Shaping a minibinder for threonylcarbamoyl-AMP synthase

This site on threonylcarbamoyl-AMP synthase from Gammaproteobacteria mixes aromatic and aliphatic side chains with amides and charged groups. A binder has to cover the greasy parts without stranding polar groups away from water or a partner. Here a 69-residue minibinder meets that problem one change at a time.

Target sequence: MSKKESKHIEQGAKVVMNGGVIAYPTEGVFGLGCLPDNYEAVNRILNIKKRDIKNGLIVIVSSLHQLKGWVNLTSAHVNRIKNESEVVTWIVKKTNQVPIWVSGEHDSIAIRLTKHPIAAALCDISGSSLISTSANMSGEQPPSNQNSLQEQFCDIVDYIVAGECGMKNGSSMIKCIDTQEIIRPR

Starting binder: MTKEEKLDKLIIKLAKQIAKGSTGEVPEDMIKFLFKHISKNHPKLSKGLTFKEFKKRFLKYLKKERKKR

Folding the sequences together gives this model.
Amino acid sequence: MSKKESKHIEQGAKVVMNGGVIAYPTEGVFGLGCLPDNYEAVNRILNIKKRDIKNGLIVIVSSLHQLKGWVNLTSAHVNRIKNESEVVTWIVKKTNQVPIWVSGEHDSIAIRLTKHPIAAALCDISGSSLISTSANMSGEQPPSNQNSLQEQFCDIVDYIVAGECGMKNGSSMIKCIDTQEIIRPR
Amino acid sequence: MTKEEKLDKLIIKLAKQIAKGSTGEVPEDMIKFLFKHISKNHPKLSKGLTFKEFKKRFLKYLKKERKKR
């Protein structure tokens, strides 16, 4: 990563660690993110998206141990997640330690082990998982480039992390970790 | 533990989670969601609990938890 990219990532991580909301690039589309255990930050994201709290939100990690206490992954689960070649969000049974504003009405959570270098670095530097949801207003398409992202979100979020998305498919496939059932195709 | 002590423990847990991540006013619709959560997942403990009483206890414990910080 360039020196300029590292500075933006460090600033984005600082913002989330202080309870802020950021916009940032992912493997798919630009995402909105915050610390998952920060209720006010999560609620800001829900309000931006006009998303019902009951629906739950995706959590990304750079390392599965960042989910400590939230899920009980077997070694088979870990191998499945780590060896997956596609961009997959996994539905995993949760413990009661997951905040209800993350899981909503579900007895599971949606997790993704991100390999996007910027998203992973944000998790690494903040020392935490992050909320990840598409950076769009309700009923609208997410911005396709940095200029659109800036135009739509500069006055709504606390910081926009510069960078490019992976973009090839738009959004991740969603699979159940236990059954490998595809809940949402690419 | 009594029914009331178990119920208070659940409400305190929610208040702790909110206090960890907030300092501002909690919107009414969030308090309603928390109440519906307890009612759905703990129907025996929450039997007879009104939203008004839940909100009163929740806000009391939230204030208490915020003072610990």
């Amino acid at each position: 990563m360039s020196k300029k990219e590292s500075k933006h990532i460090e600033q984005g991580a600082k913002v989330v660690m202080n309870g802020g909301v950021i916009a940032y690039p992912t493997e798919g589309v630009f995402g909105l993110g915050c610390l998952p255990d920060n209720y006010e930050a999560v609620n800001r994201i829900l309000n931006i998206k006009k998303r019902d709290i009951k629906n739950g939100l995706i959590v990304i990690v750079s390392s599965l141990h960042q989910l400590k206490g939230w899920v009980n992954l077997t070694s088979a689960h870990v191998n499945r997640i780590k060896n997956e070649s596609e961009v997959v969000t996994w539905i995993v049974k949760k413990t009661n330690q997951v905040p209800i504003w993350v899981s909503g009405e579900h007895d599971s959570i949606a997790i993704r082990l991100t390999k996007h270098p910027i998203a992973a670095a944000l998790c690494d530097i903040s020392g935490s998982s992050l909320i990840s949801t598409s950076a769009n207003m309700s009923g609208e398409q997410p911005p396709s480039n940095q200029n659109s992202l800036q135009e739509q979100f500069c006055d709504i979020v606390d910081y926009i992390v510069a960078g490019e998305c992976g973009m090839k498919n738009g959004s991740s496939m969603i699979k159940c970790i236990d059954t490998q059932e595809i809940i949402r195709p690419r | 533990m009594t029914k009331e002590e178990k119920l208070d423990k659940l409400i305190i847990k929610l208040a702790k989670q909110i206090a960890k991540g907030s300092t501002g006013e909690v919107p009414e619709d969030m308090i309603k969601f928390l109440f519906k959560h307890i009612s759905k997942n703990h129907p025996k403990l929450s039997k007879g609990l009104t939203f008004k009483e839940f909100k009163k206890r929740f806000l009391k414990y939230l204030k208490k938890e915020r003072k610990k910080r």

Every structure and outcome below is computed, and none is confirmed by experiment.

Problem. Does changing binder aspartate 29 to glutamate hurt predicted binding?

Solution. No, it is essentially neutral. Neither acid, in helix 2, keeps a lasting contact with the target. The backbone hydrogen bond between binder Gly21 and target Glu40 disappears, as does binder Val26's contact with target Tyr39, at no evident cost. The starting design stays.

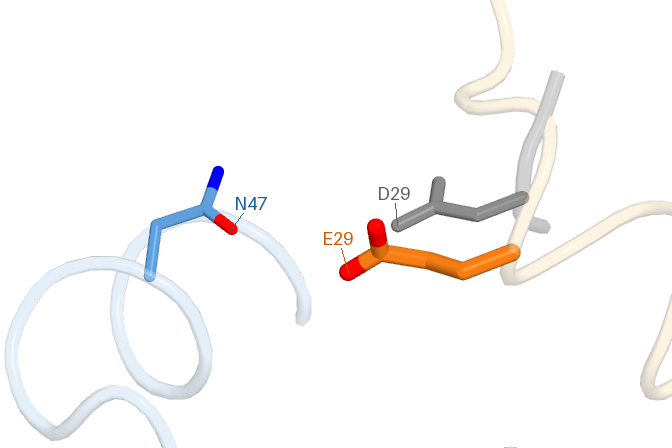
Binder aspartate 29 (gray) to glutamate (orange), with target Asn47 in blue. Here and below, any dashes link polar atoms that lie close in one sampled model; the text goes by what most predictions agree on, which may be fewer bonds.

Problem. Does binder leucine 34 to methionine improve predicted binding?

Solution. Yes, greatly. Both side chains rest against target Ile100 from helix 2, and the binder's Gly21 and Val26 lose the same contacts as in the previous candidate. The contacts alone do not explain the gain, though flexible, unbranched methionine may fit the isoleucine more closely. This becomes the best design so far.

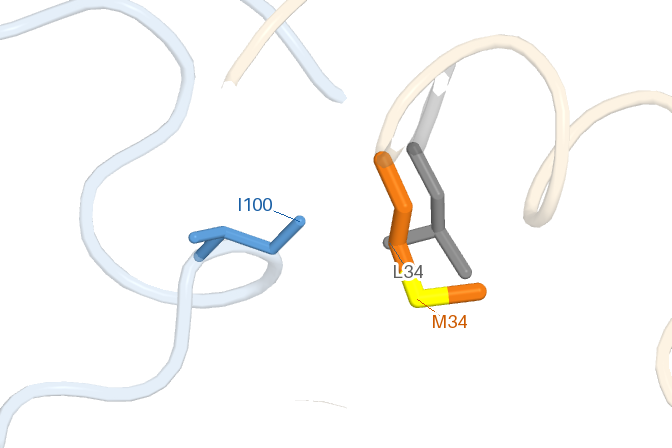
Binder leucine 34 to methionine, with target Ile100.

Problem. Is binder glutamine 17 to phenylalanine positive, negative or null for predicted affinity?

Solution. Strongly negative, most likely. Gln17, in helix 1, lies against target Trp101. With phenylalanine the binder cannot be placed reliably, so there are no new contacts to interpret. The ring may be too bulky for this spot. Gln17 stays.

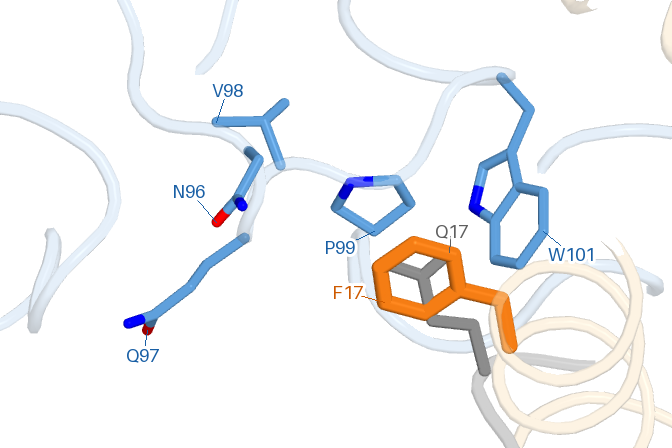
Binder glutamine 17 to phenylalanine, with target Asn96, Gln97, Val98, Pro99 and Trp101.

Problem. Would binder glutamine 17 to histidine be a gain or a loss for binding?

Solution. A large predicted loss. Glutamine's contact with target Trp101 again gives way to an uncertain placement. Since a polar ring fails as a greasy one does, the position probably needs glutamine's slim, flexible shape or its amide. Gln17 stays again.

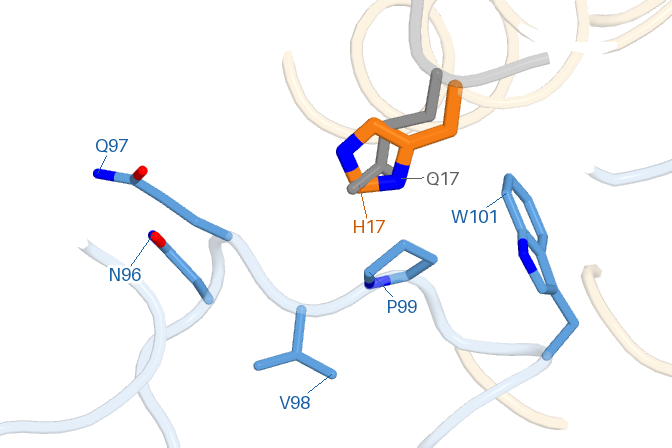
Binder glutamine 17 to histidine, with target Asn96, Gln97, Val98, Pro99 and Trp101.

Problem. Is binder proline 27 to glutamate expected to hurt binding?

Solution. No, it is predicted to help. Proline, in the loop after helix 1, leans on target Tyr39. Glutamate instead hydrogen-bonds to target Asn43 and Asn47, whose amides are natural donors to a carboxylate, while binder Val26 regains its contact with target Tyr39. The loop thus seems to add polar partners without uncovering the ring. Glu27 is carried forward.

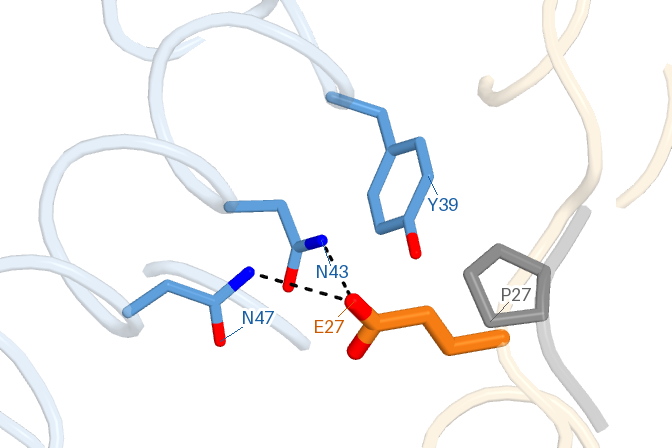
Binder proline 27 to glutamate, with target Tyr39, Asn43 and Asn47.

Problem. Does binder leucine 14 to histidine improve modelled binding?

Solution. Yes. Leucine, in helix 1, only grazes target Ile100, whereas histidine settles against it. Binder Gln17 and Lys20 also gain packing with target Pro99 and Asp37 respectively, although binder Thr23 loses its backbone hydrogen bond to target Glu40. The flat ring may seat the whole helix better. His14 joins the best design so far.

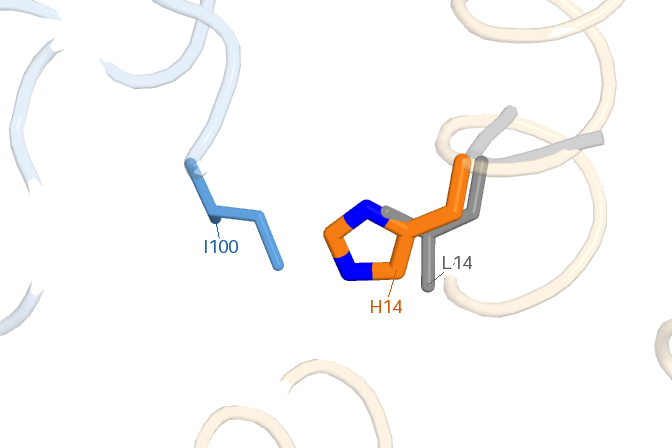
Binder leucine 14 to histidine, with target Ile100.

Problem. How does binder phenylalanine 33 to leucine rate for predicted affinity: positive, negative or null?

Solution. Negative, most likely. From helix 2, the ring covers target Ile53, Lys54, Ile100 and Gly104. Leucine trades Lys54 for target Glu105, and binder Gln17 loses its hold on target Pro99 and the Gln97 backbone. A new salt bridge from binder Lys40 to target Asp107 and the return of binder Thr23's bond do not compensate. The patch appears to suit a broad ring, and Phe33 stays.

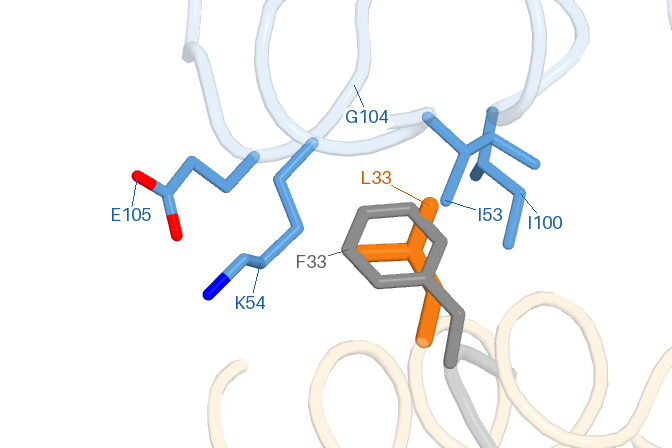
Binder phenylalanine 33 to leucine, with target Ile53, Lys54, Ile100, Gly104 and Glu105.

Problem. Would binding gain or lose from binder lysine 13 to isoleucine?

Solution. It is predicted to lose. Lysine reaches from helix 1 to hydrogen-bond with the backbone of target Asn96, which isoleucine, shorter and without a side-chain donor, merely brushes. Binder Gln17 picks up a bond to that backbone, but binder Glu27 loses its bond to target Asn47. The lost polar contacts plausibly account for the decline. Lys13 stays.

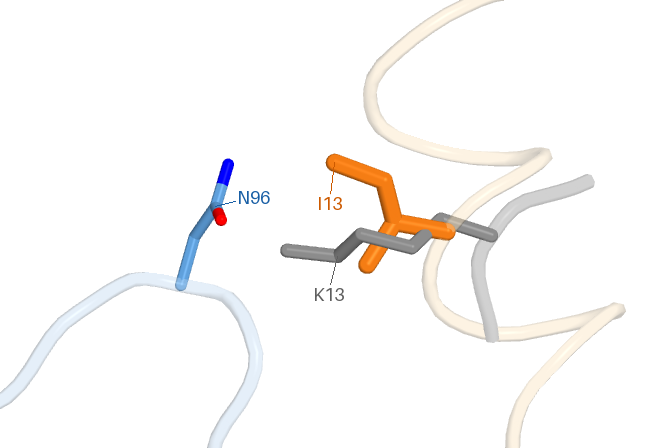
Binder lysine 13 to isoleucine, with target Asn96.

Problem. Does predicted binding suffer from binder lysine 64 to glutamate?

Solution. No, it is essentially unchanged. Neither residue engages the target steadily from helix 3, which probably explains why reversing the charge matters so little. The change is not kept.

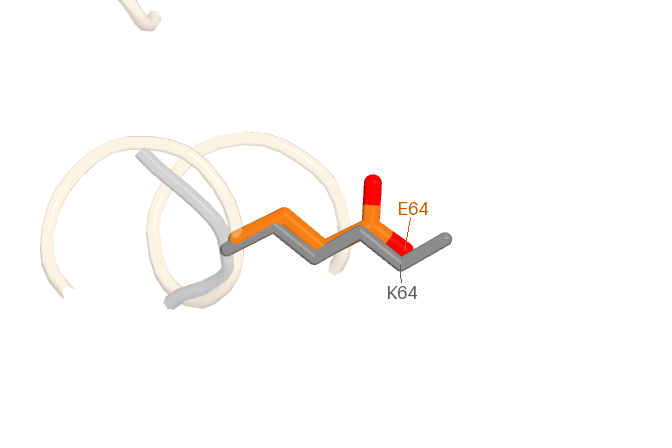
Binder lysine 64 to glutamate, with no target residue near enough to draw.

Problem. On the best design so far, does binder aspartate 29 to glutamate improve binding?

Solution. No, the prediction is again roughly neutral. Aspartate has no regular partner, while the longer glutamate now approaches the like-charged target Asp52. Binder Thr23 regains its backbone bond to target Glu40. These effects may be small or may cancel. Asp29 stays.

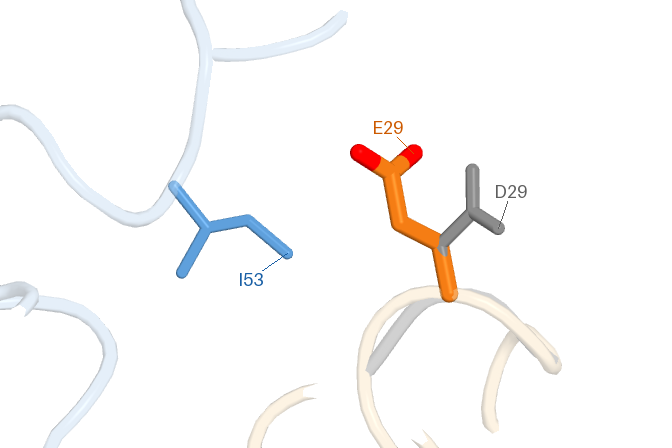
Binder aspartate 29 to glutamate, with target Ile53.

Problem. Is binder lysine 47 to glutamate positive, negative or null for computed affinity?

Solution. Null, most likely. This loop position forms no persistent contact with the target whichever charge it carries. Binder Lys47 is retained.

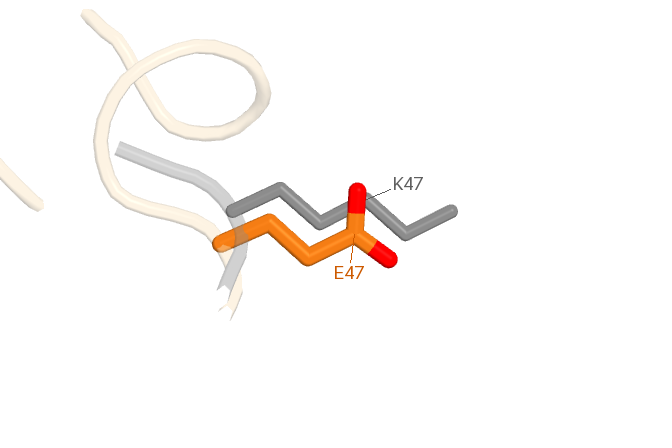
Binder lysine 47 to glutamate, with no target residue close enough to show.

Problem. Would returning binder glutamate 27 to proline be a gain or a loss for binding?

Solution. A predicted loss. Proline rests on target Tyr39 again but gives up the hydrogen bonds to target Asn43 and Asn47. The backbone bond to Tyr39 also goes, consistent with proline's missing amide hydrogen. Binder Val26 leaves that tyrosine, and binder Gly21 loses its backbone bond to target Asn38. Glu27 stays.

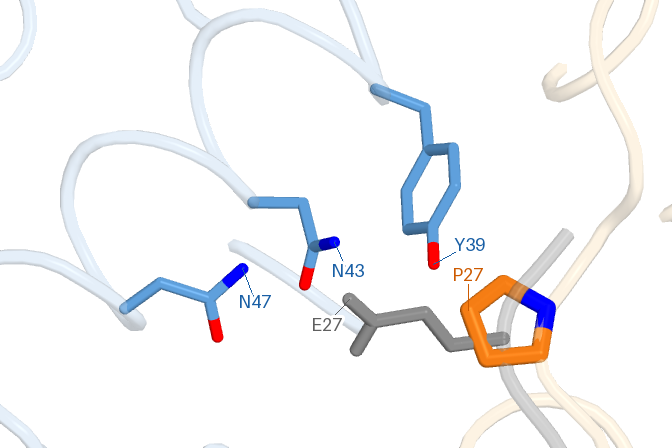
Binder glutamate 27 to proline, with target Tyr39, Asn43 and Asn47.

Problem. Does binder phenylalanine 33 to methionine hurt binding?

Solution. Yes, predicted binding suffers badly. Methionine still reaches target Ile53, Lys54 and Ile100 but exchanges Gly104 for Glu105. Binder Lys36 comes near the like-charged target Lys54, and binder Gln17 slips off target Pro99, though binder Thr23's bond returns. Together with leucine's result, this suggests that hydrophobicity cannot replace the ring's flat, rigid shape. Phe33 stays.

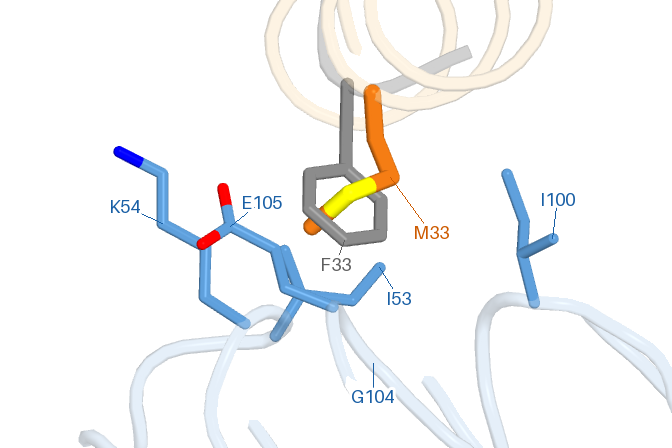
Binder phenylalanine 33 to methionine, with target Ile53, Lys54, Ile100, Gly104 and Glu105.

Problem. Does binder glutamate 27 to arginine improve binding?

Solution. No, it makes predicted binding worse. Arginine also hydrogen-bonds to target Asn43 and Asn47, and even lies against Asn43, so reaching those amides is not sufficient. As with proline, the backbone bonds from binder position 27 to target Tyr39 and from binder Gly21 to target Asn38 vanish, although here binder Thr23's returns. Glutamate may hold the loop in a better position, and it stays.

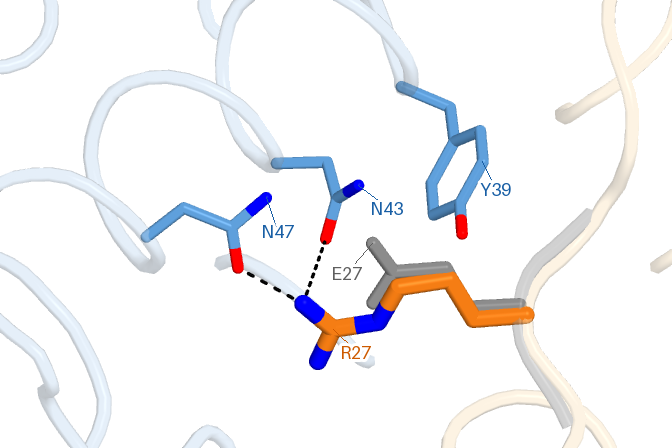
Binder glutamate 27 to arginine, with target Tyr39, Asn43 and Asn47.

Problem. How does binder valine 26 to leucine rate for predicted affinity: positive, negative or null?

Solution. Strongly negative, most likely. Both loop residues touch target Tyr39, but their surroundings differ. Binder Gly21 switches its backbone bonding from target Asn38 to Tyr39 and Glu40, and binder Thr23 regains its bond. Meanwhile binder His14 and Lys20 lose their packing with target Ile100 and Asp37 respectively. The longer side chain may shift the loop and unseat helix 1. Val26 stays.

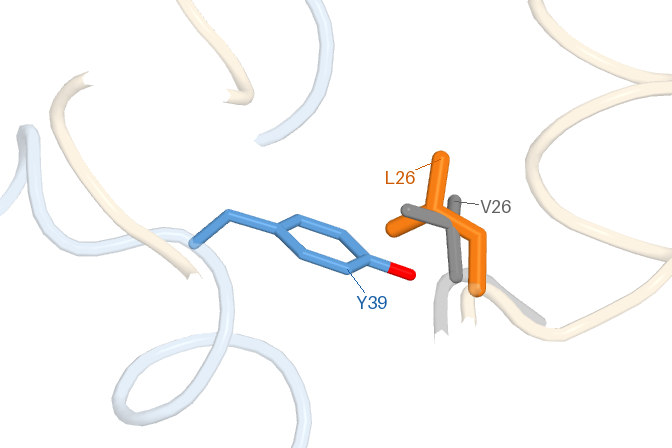
Binder valine 26 to leucine, with target Tyr39.

The best design overall carries leucine 34 to methionine, proline 27 to glutamate and leucine 14 to histidine. It is predicted to bind far better than the start, with a confidently modelled interface.

Final binder: MTKEEKLDKLIIKHAKQIAKGSTGEVEEDMIKFMFKHISKNHPKLSKGLTFKEFKKRFLKYLKKERKKR

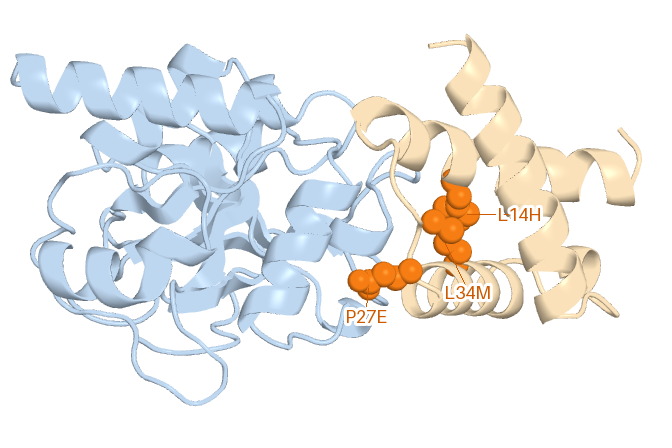
The final complex, with the target pale blue, the binder pale orange and the side chains that differ from the start as orange spheres.

The predictions favor a binder that closely covers target Tyr39, Ile53, Ile100 and Trp101. On the binder, that means an aromatic ring at 33, flexible methionine at 34, histidine at 14 and compact valine at 26, alongside the untested contacts of Ile18, Met30 and His37. Around this core they favor polar binder residues: Lys13 and Gln17 for the backbone of target Asn96 and Gln97, and Glu27 for target Asn43 and Asn47.

In the binder they disfavor rings at 17, leucine or methionine at 33, extra bulk at 26, isoleucine at 13, and proline or arginine at 27. Lengthening the acid at 29, or reversing the charge at 47 or 64, offers no predicted benefit.